Biochemist: Which surface of the target does this nanobody cover? The target is FlbT, a flagellar biosynthesis repressor from Acetobacteraceae.

Target sequence: MSETRSPRGAGRLVLDLRAGDRMLVNGAALQFKTRTSVMLSNRARFLFGKQIMSPEDARTPARRVYFAIQAAYIAEEDERDQFVAMARGLADEYAAATTSATARSVLALAIADLEIGDCWEAMRRVRVLFPHDDAMLNASAGAPVSAAAPS

Starting nanobody, numbered sequentially rather than by an antibody scheme: DVQLVESGGGLVQPGGSLRLSCAASGFPFFYGAMSWFRQAPGKEREFIGAIKGLGGKTYYADSEKGRFTISRDNSKNTLYLQMNSLRPEDTAVYYCAAILFVPGTSEEDYDYWGQGTLVTVSS

This is the structural model for those sequences.
Amino acid sequence: MSETRSPRGAGRLVLDLRAGDRMLVNGAALQFKTRTSVMLSNRARFLFGKQIMSPEDARTPARRVYFAIQAAYIAEEDERDQFVAMARGLADEYAAATTSATARSVLALAIADLEIGDCWEAMRRVRVLFPHDDAMLNASAGAPVSAAAPS
Amino acid sequence: DVQLVESGGGLVQPGGSLRLSCAASGFPFFYGAMSWFRQAPGKEREFIGAIKGLGGKTYYADSEKGRFTISRDNSKNTLYLQMNSLRPEDTAVYYCAAILFVPGTSEEDYDYWGQGTLVTVSS
């Protein structure tokens, strides 16, 4: 299996895991110590491979929100509300800063998911904004204003 | 990139105290956990304790009986290990480690490591 599939699309899924691979499922963080295969015999809501955000990659507004929700997702029960509040704060910050109505709608849905404790769905929604963030950064980087524009 | 840099090691007499620091950069200090390990000559790396980022909950190895205290300063992104009543058997290289997930007690549970700072307890 070269790519992770969404668990919503299949009733059964087999994952081949290498030593050191990680999976987040149902709020648990798993690390695989040896090469193995895992079958998900029913639907499961999980994150694997590139879906698990590293600190080095959390460098755009949507990715920062995603990373904070990821922390809330795997938080212990007595600390989850604090991480949810932090994730909401970052989502509110993005919503206040963006000029995109679409981005605001996505963030509102993600915040609603956080309020009912559904961090997995909130992460899935925020991931939709990654290409939007990348497009905004590319537009800023690739099109400097001519020398006459600001004067 | 994540960097962890330990400091504060050195030579100290038995019964003395020492405070180690670990400066973190590139690691989102509020998420996950940070820990201290040590490795005495000829021995395997040993878990001392950990502290979670948000909330500051601490965990200590069962073998630690209150001589060592883990703390953190969020404003400086720095982890501390206060060591009191030091003994010659505390001589080791002390390492700072970090993980985005729940803290563990084994060295392979941690993703990020400092290079260590040497503590020598000798008369």
């Amino acid at each position: 299996m070269s790519e992770t599939r969404s668990p919503r699309g299949a009733g059964r899924l087999v994952l081949d895991l290498r030593a050191g691979d990680r999976m987040l499922v149902n709020g648990a963080a798993l690390q695989f110590k040896t090469r193995t295969s895992v079958m998900l015999s029913n639907r499961a809501r999980f994150l694997f491979g590139k879906q698990i955000m590293s600190p080095e990659d959390a460098r755009t507004p949507a990715r920062r929100v995603y990373f904070a929700i990821q922390a809330a997702y795997i938080a212990e029960e007595d600390e989850r509300d604090q991480f949810v509040a932090m994730a909401r704060g970052l989502a509110d910050e993005y919503a206040a800063a963006t000029t995109s109505a679409t981005a605001r709608s996505v963030l509102a849905l993600a915040i609603a998911d956080l309020e009912i404790g559904d961090c997995w769905e909130a992460m899935r929604r925020v991931r939709v904004l990654f290409p939007h963030d990348d497009a905004m950064l590319n537009a800023s980087a690739g099109a400097p204003v001519s020398a006459a524009a600001p004067s | 990139d994540v960097q962890l840099v330990e400091s504060g090691g050195g030579l100290v007499q038995p019964g003395g105290s020492l405070r180690l620091s670990c400066a973190a950069s590139g690691f989102p200090f509020f998420y996950g956990a940070m820990s201290w390990f040590r490795q005495a000559p000829g021995k395997e790396r040993e878990f001392i304790g950990a502290i979670k980022g948000l909330g500051g909950k601490t965990y200590y190895a069962d073998s630690e009986k209150g001589r060592f205290t883990i703390s953190r300063d969020n404003s400086k992104n720095t982890l501390y290990l206060q060591m009191n009543s030091l003994r010659p058997e505390d001589t080791a290289v002390y390492y700072c480690a970090a993980i985005l997930f729940v803290p563990g007690t084994s060295e392979e549970d941690y993703d990020y490591w400092g290079q260590g700072t040497l503590v020598t307890v000798s008369s």

Structural biologist: It covers a largely nonpolar patch of helices and neighboring strands, bordered by acidic and basic residues. All the structures are models, and each outcome is a change in binding that is predicted rather than measured. Every trial is compared with the reference, the best design up to that point.

Biochemist: The first trial is K52->S, in the binder's CDR2. What happens?

Structural biologist: The replacement is computed to be unfavorable. K52 forms salt bridges with target E76 and E79, in an acidic loop. Serine is short and uncharged, so it presumably loses both, although the variant cannot be placed reliably on the target.

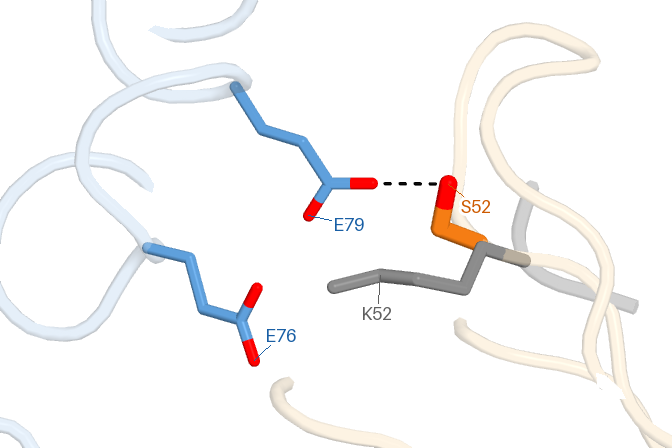
K52->S beside target E76 and E79, with the old side chain gray, the new one orange and target residues blue. Here and below, any dashes link polar atoms that lie close in one sampled model; the text goes by what most predictions agree on, which may be fewer bonds.

Biochemist: What about F101->Y, in CDR3?

Structural biologist: It comes out about neutral, so the reference stays. F101 lies against target R22, L24, A29, I52 and I74, while tyrosine retains R22, A29 and I74. The site appears to tolerate another aromatic ring, with no net benefit from the hydroxyl.

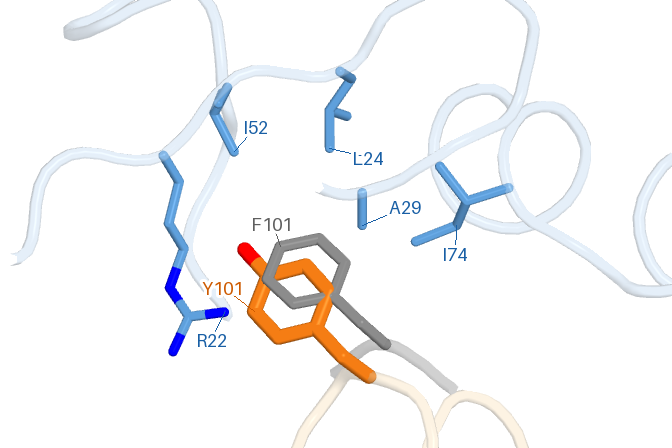
F101->Y among target R22, L24, A29, I52 and I74.

Biochemist: And Y31->W, in CDR1?

Structural biologist: The calculation disfavors it. Y31 nestles among the target's helical residues F67, A68, A71, F83 and M86. Tryptophan yields no dependable model of the complex; its larger ring system may not fit there.

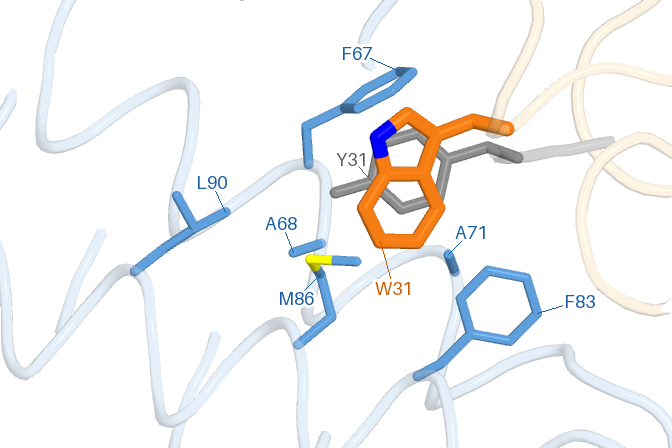
Y31->W with target F67, A68, A71, F83 and M86.

Biochemist: How does Y31->L compare with the reference?

Structural biologist: It is also disfavored, and its placement is uncertain too. Leucine is hydrophobic but lacks tyrosine's reach and flat face. Together, these two trials suggest that the helical patch selects for shape as well as nonpolar character. Y31 stays.

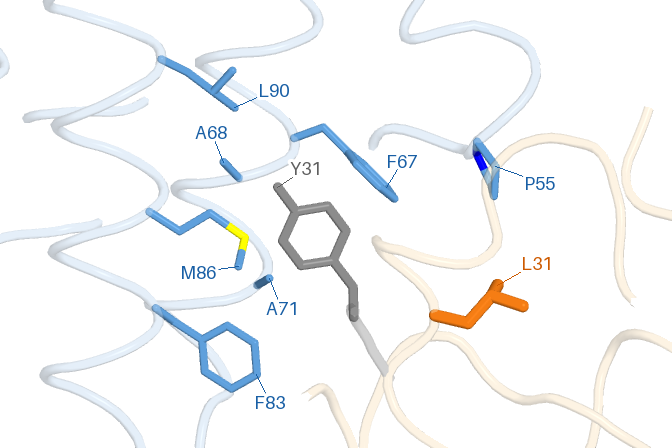
Y31->L laid onto the reference's pose, near target F67, A71, F83 and M86.

Biochemist: What do L54->T and G55->R do together in CDR2?

Structural biologist: Predicted binding is essentially unchanged, and neither is kept. L54 rests on target Q82, F83 and M86; threonine gives up M86 but hydrogen bonds to Q82. Where G55 only grazes Q82, arginine lies against target D78 and hydrogen bonds to its backbone. The polar gains may offset the lost packing.

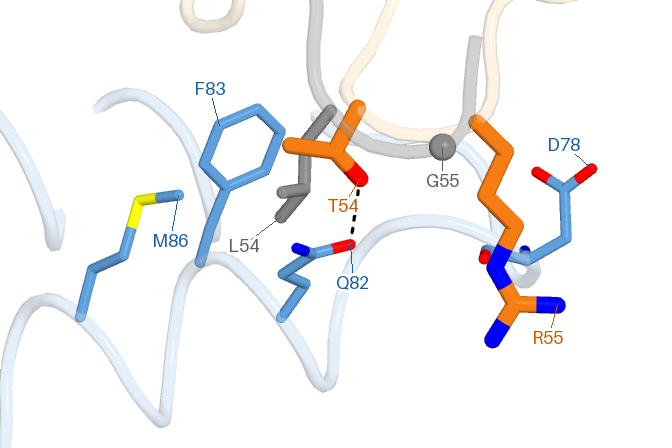
L54->T and G55->R with target D78, Q82, F83 and M86.

Biochemist: How about G26->M with F30->S, in CDR1?

Structural biologist: The pair is computed to be favorable and becomes the reference. Position 26 skims target P55 either way. F30 packs against target M86, whereas serine only brushes M86 and F83. Elsewhere, binder F101 gains target F67 and A71, and binder V102 gains A29, while binder D109 loses its salt bridge to K33. Removing the ring may let CDR3 settle differently, but this trial isolates neither replacement.

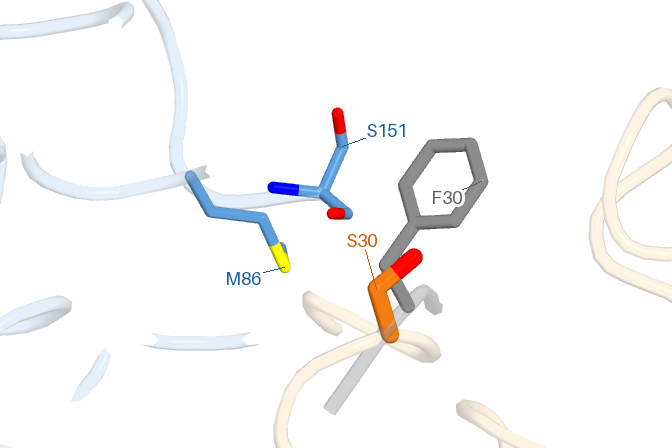
F30->S with target M86 and S151.

Biochemist: And K52->Y in CDR2 with F101->I in CDR3?

Structural biologist: That is strongly disfavored, so both are dropped. Tyrosine cannot form K52's salt bridges, and isoleucine lacks the ring that now meets target L24, I52, F67, Q70, A71 and I74. Either loss could matter, and there is no trustworthy model of the new contacts.

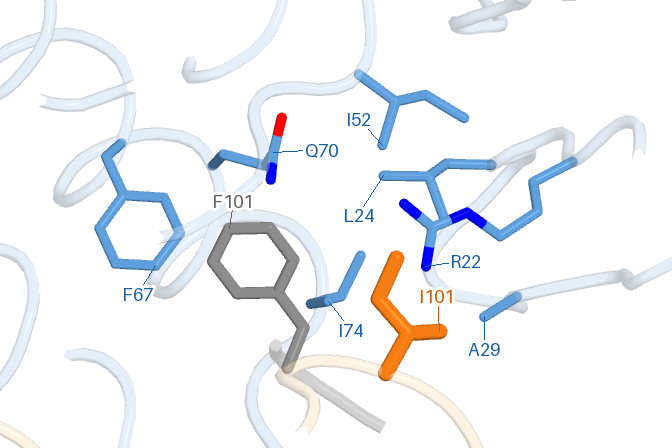
F101->I among target L24, I52, F67, Q70 and I74.

Biochemist: What comes of G32->F in CDR1 with D109->L in CDR3?

Structural biologist: The calculation favors them, and both carry forward. G32 has no stable contact, but phenylalanine packs against target P55, and aromatic faces generally suit proline rings. D109, by now hydrogen bonded to target Q31, becomes a leucine lightly touching R22 and A29. The backbone of binder L54 gains a hydrogen bond to target E79, while binder P28 loses P55 and F67, and binder F101 loses I52. The credit belongs to the pair.

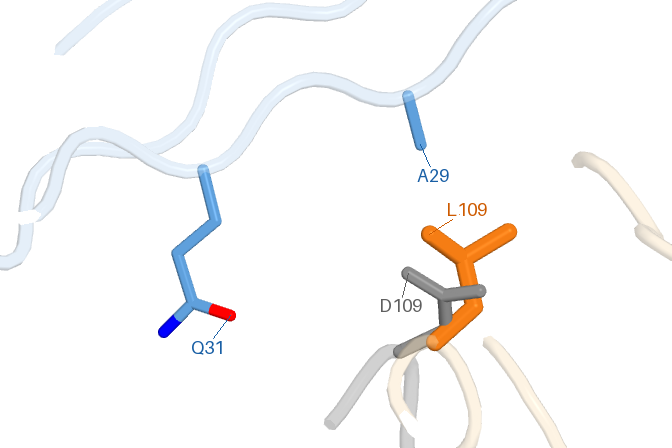
D109->L beside target A29 and Q31.

Biochemist: How does K57->R fare, in CDR2?

Structural biologist: It is computed to be neutral and is not adopted. Both positive side chains make only glancing contact with target D78. A salt bridge appears between binder E108 and target K33, without a clear overall gain.

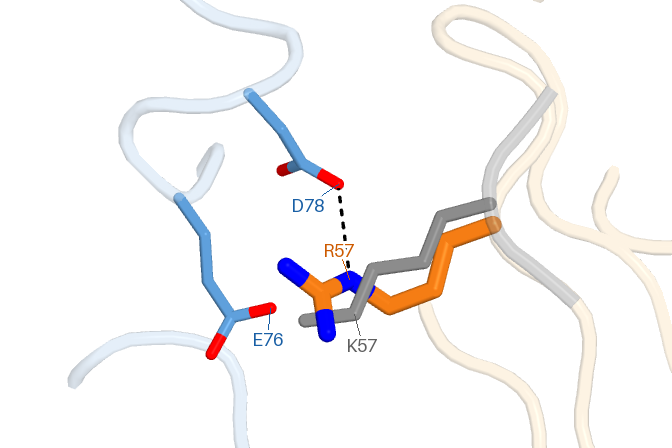
K57->R near target E76 and D78.

Biochemist: What about M26->G, restoring the starting residue in CDR1?

Structural biologist: It is favored by the calculation and gives a new reference. Neither residue holds a steady target contact here, but binder P28 regains P55, and binder E108 pairs with K33. Glycine's flexibility may help the loop settle. This also hints that F30->S drives the earlier paired gain, though the background differs.

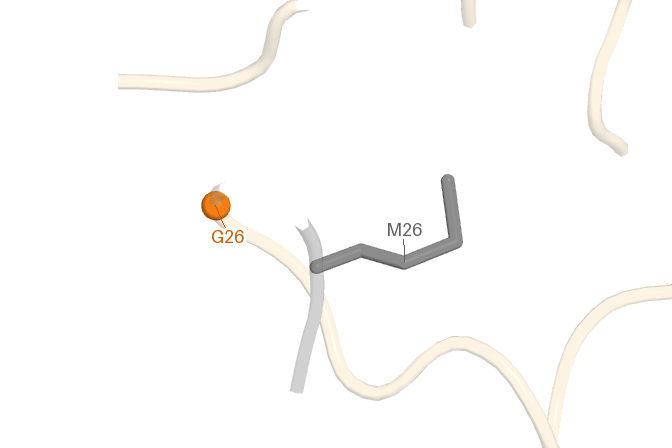
M26->G, with no target residue close enough to draw.

Biochemist: And G104->A, in CDR3?

Structural biologist: This replacement is computed to be favorable and joins the reference. Neither residue steadily touches the target, though binder K52 now packs against D78 and binder L109 against A29. Alanine might stiffen the loop, but the contacts offer no direct explanation.

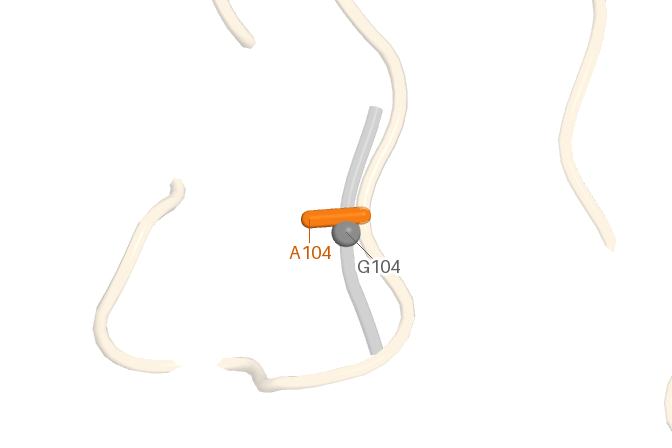
G104->A, with no target residue within drawing range.

Biochemist: What does L54->V do in CDR2?

Structural biologist: The prediction hardly moves, so leucine stays. Valine preserves the backbone hydrogen bond to target E79 and the packing against Q82 and F83, and also leans on E79. A backbone bond needs no particular side chain, which may explain some of the tolerance.

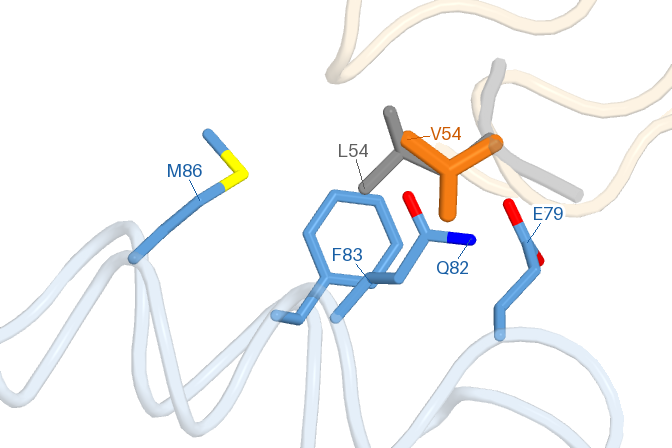
L54->V with target E79, Q82, F83 and M86.

Biochemist: And F101->L, in CDR3?

Structural biologist: It is computed to be highly unfavorable and is discarded. F101 spans target L24, F67, Q70, A71 and I74, linking strand and helix, while leucine keeps only A71. Since tyrosine is tolerated in the starting design, a broad aromatic ring seems to be what fills this space.

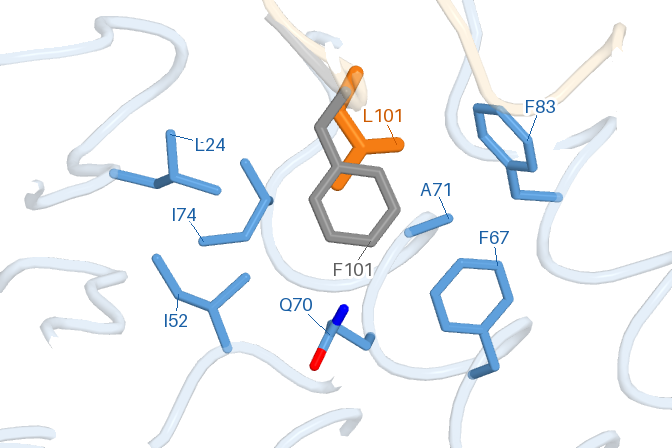
F101->L among target L24, F67, Q70, A71 and I74.

Biochemist: What happens with S30->G and F32->S, both in CDR1?

Structural biologist: The calculation strongly disfavors them, leaving the reference unchanged. Glycine retains a faint contact with target F83 but not M86. Serine at 32 loses the packing against target P55, although binder L100 picks up that proline. Losing the ring is a plausible cause, but added flexibility at 30 could contribute.

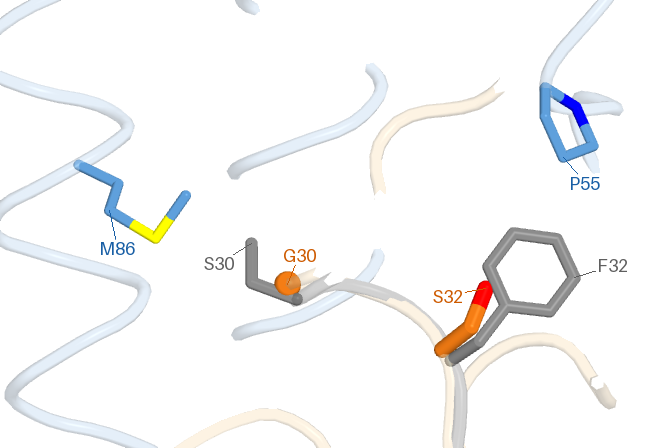
S30->G and F32->S with target P55 and M86.

Biochemist: How about G53->Y in CDR2 with E108->I in CDR3?

Structural biologist: They are disfavored by a wide margin and are not kept. In the reference, the G53 backbone hydrogen bonds to target E79, and E108 forms a salt bridge with target K33. Tyrosine may crowd that close approach, and isoleucine removes the charge. The variant has no reliable binding geometry, and the two effects cannot be separated.

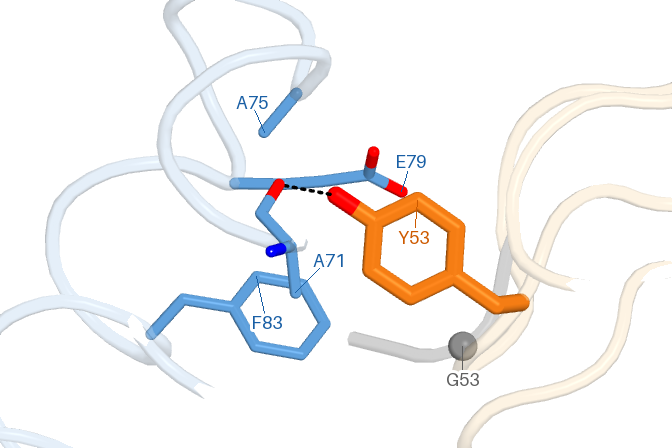
G53->Y near target A71, A75, E79 and F83.

Biochemist: And F32->I in CDR1 with G55->S in CDR2?

Structural biologist: This pair is computed to be very unfavorable, so the reference stands. Isoleucine contacts target F67 instead of P55. Where glycine merely skims the target, serine hydrogen bonds to D78 and, through its backbone, to E79. Other contacts appear too, but binder Y31 loses A71, and binder F101 loses F67 and Q70. Gains at the edge apparently fail to repay a disturbed aromatic core.

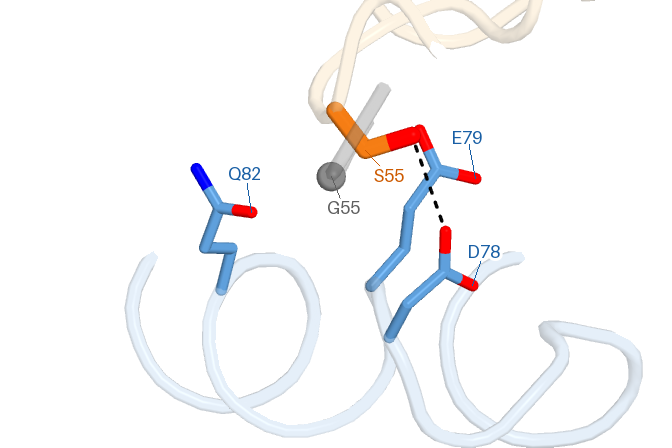
G55->S beside target D78, E79 and Q82.

Biochemist: Which design ranks best overall?

Structural biologist: The reference after G104->A, which is strongly favored over the start by the calculation. It carries F30->S, G32->F, G104->A and D109->L.

Its sequence: DVQLVESGGGLVQPGGSLRLSCAASGFPFSYFAMSWFRQAPGKEREFIGAIKGLGGKTYYADSEKGRFTISRDNSKNTLYLQMNSLRPEDTAVYYCAAILFVPATSEELYDYWGQGTLVTVSS

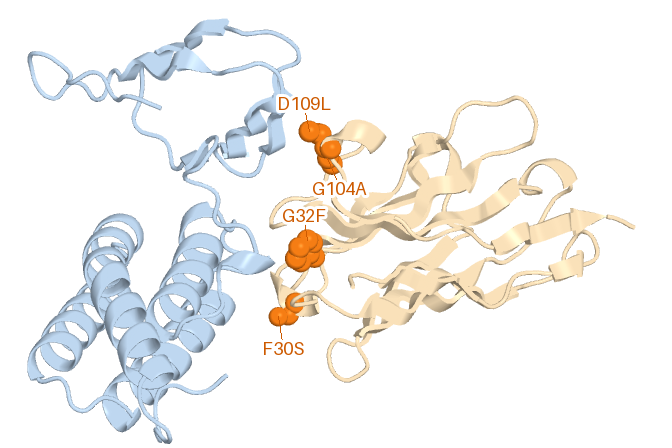
The final complex, with the target pale blue, the binder pale orange and side chains that differ from the start as orange spheres.

Biochemist: So what does this target want from a binder?

Structural biologist: The predictions favor an aromatic core: tyrosine at binder position 31 against the target's helices, and a ring such as phenylalanine at 101 between strand and helix. Phenylalanine at 32, on target P55, also looks useful, though it is only tested in pairs.

Around that core, they favor complementary charge, most clearly binder K52, which ends up pairing with target E76 and D78. Binder E108 and D111 meet target K33 and R22, respectively, but neither is tested alone. The backbone at binder 53 and 54 holds target E79, with glycine at 53 and leucine or valine at 54. Away from direct contact, glycine is preferred at 26 and alanine at 104.

The predictions argue against aliphatic replacements at 31 or 101, tryptophan at 31, losing the charge at 52 and, less certainly, bulk at 53 or extra edge contacts that come at the core's expense.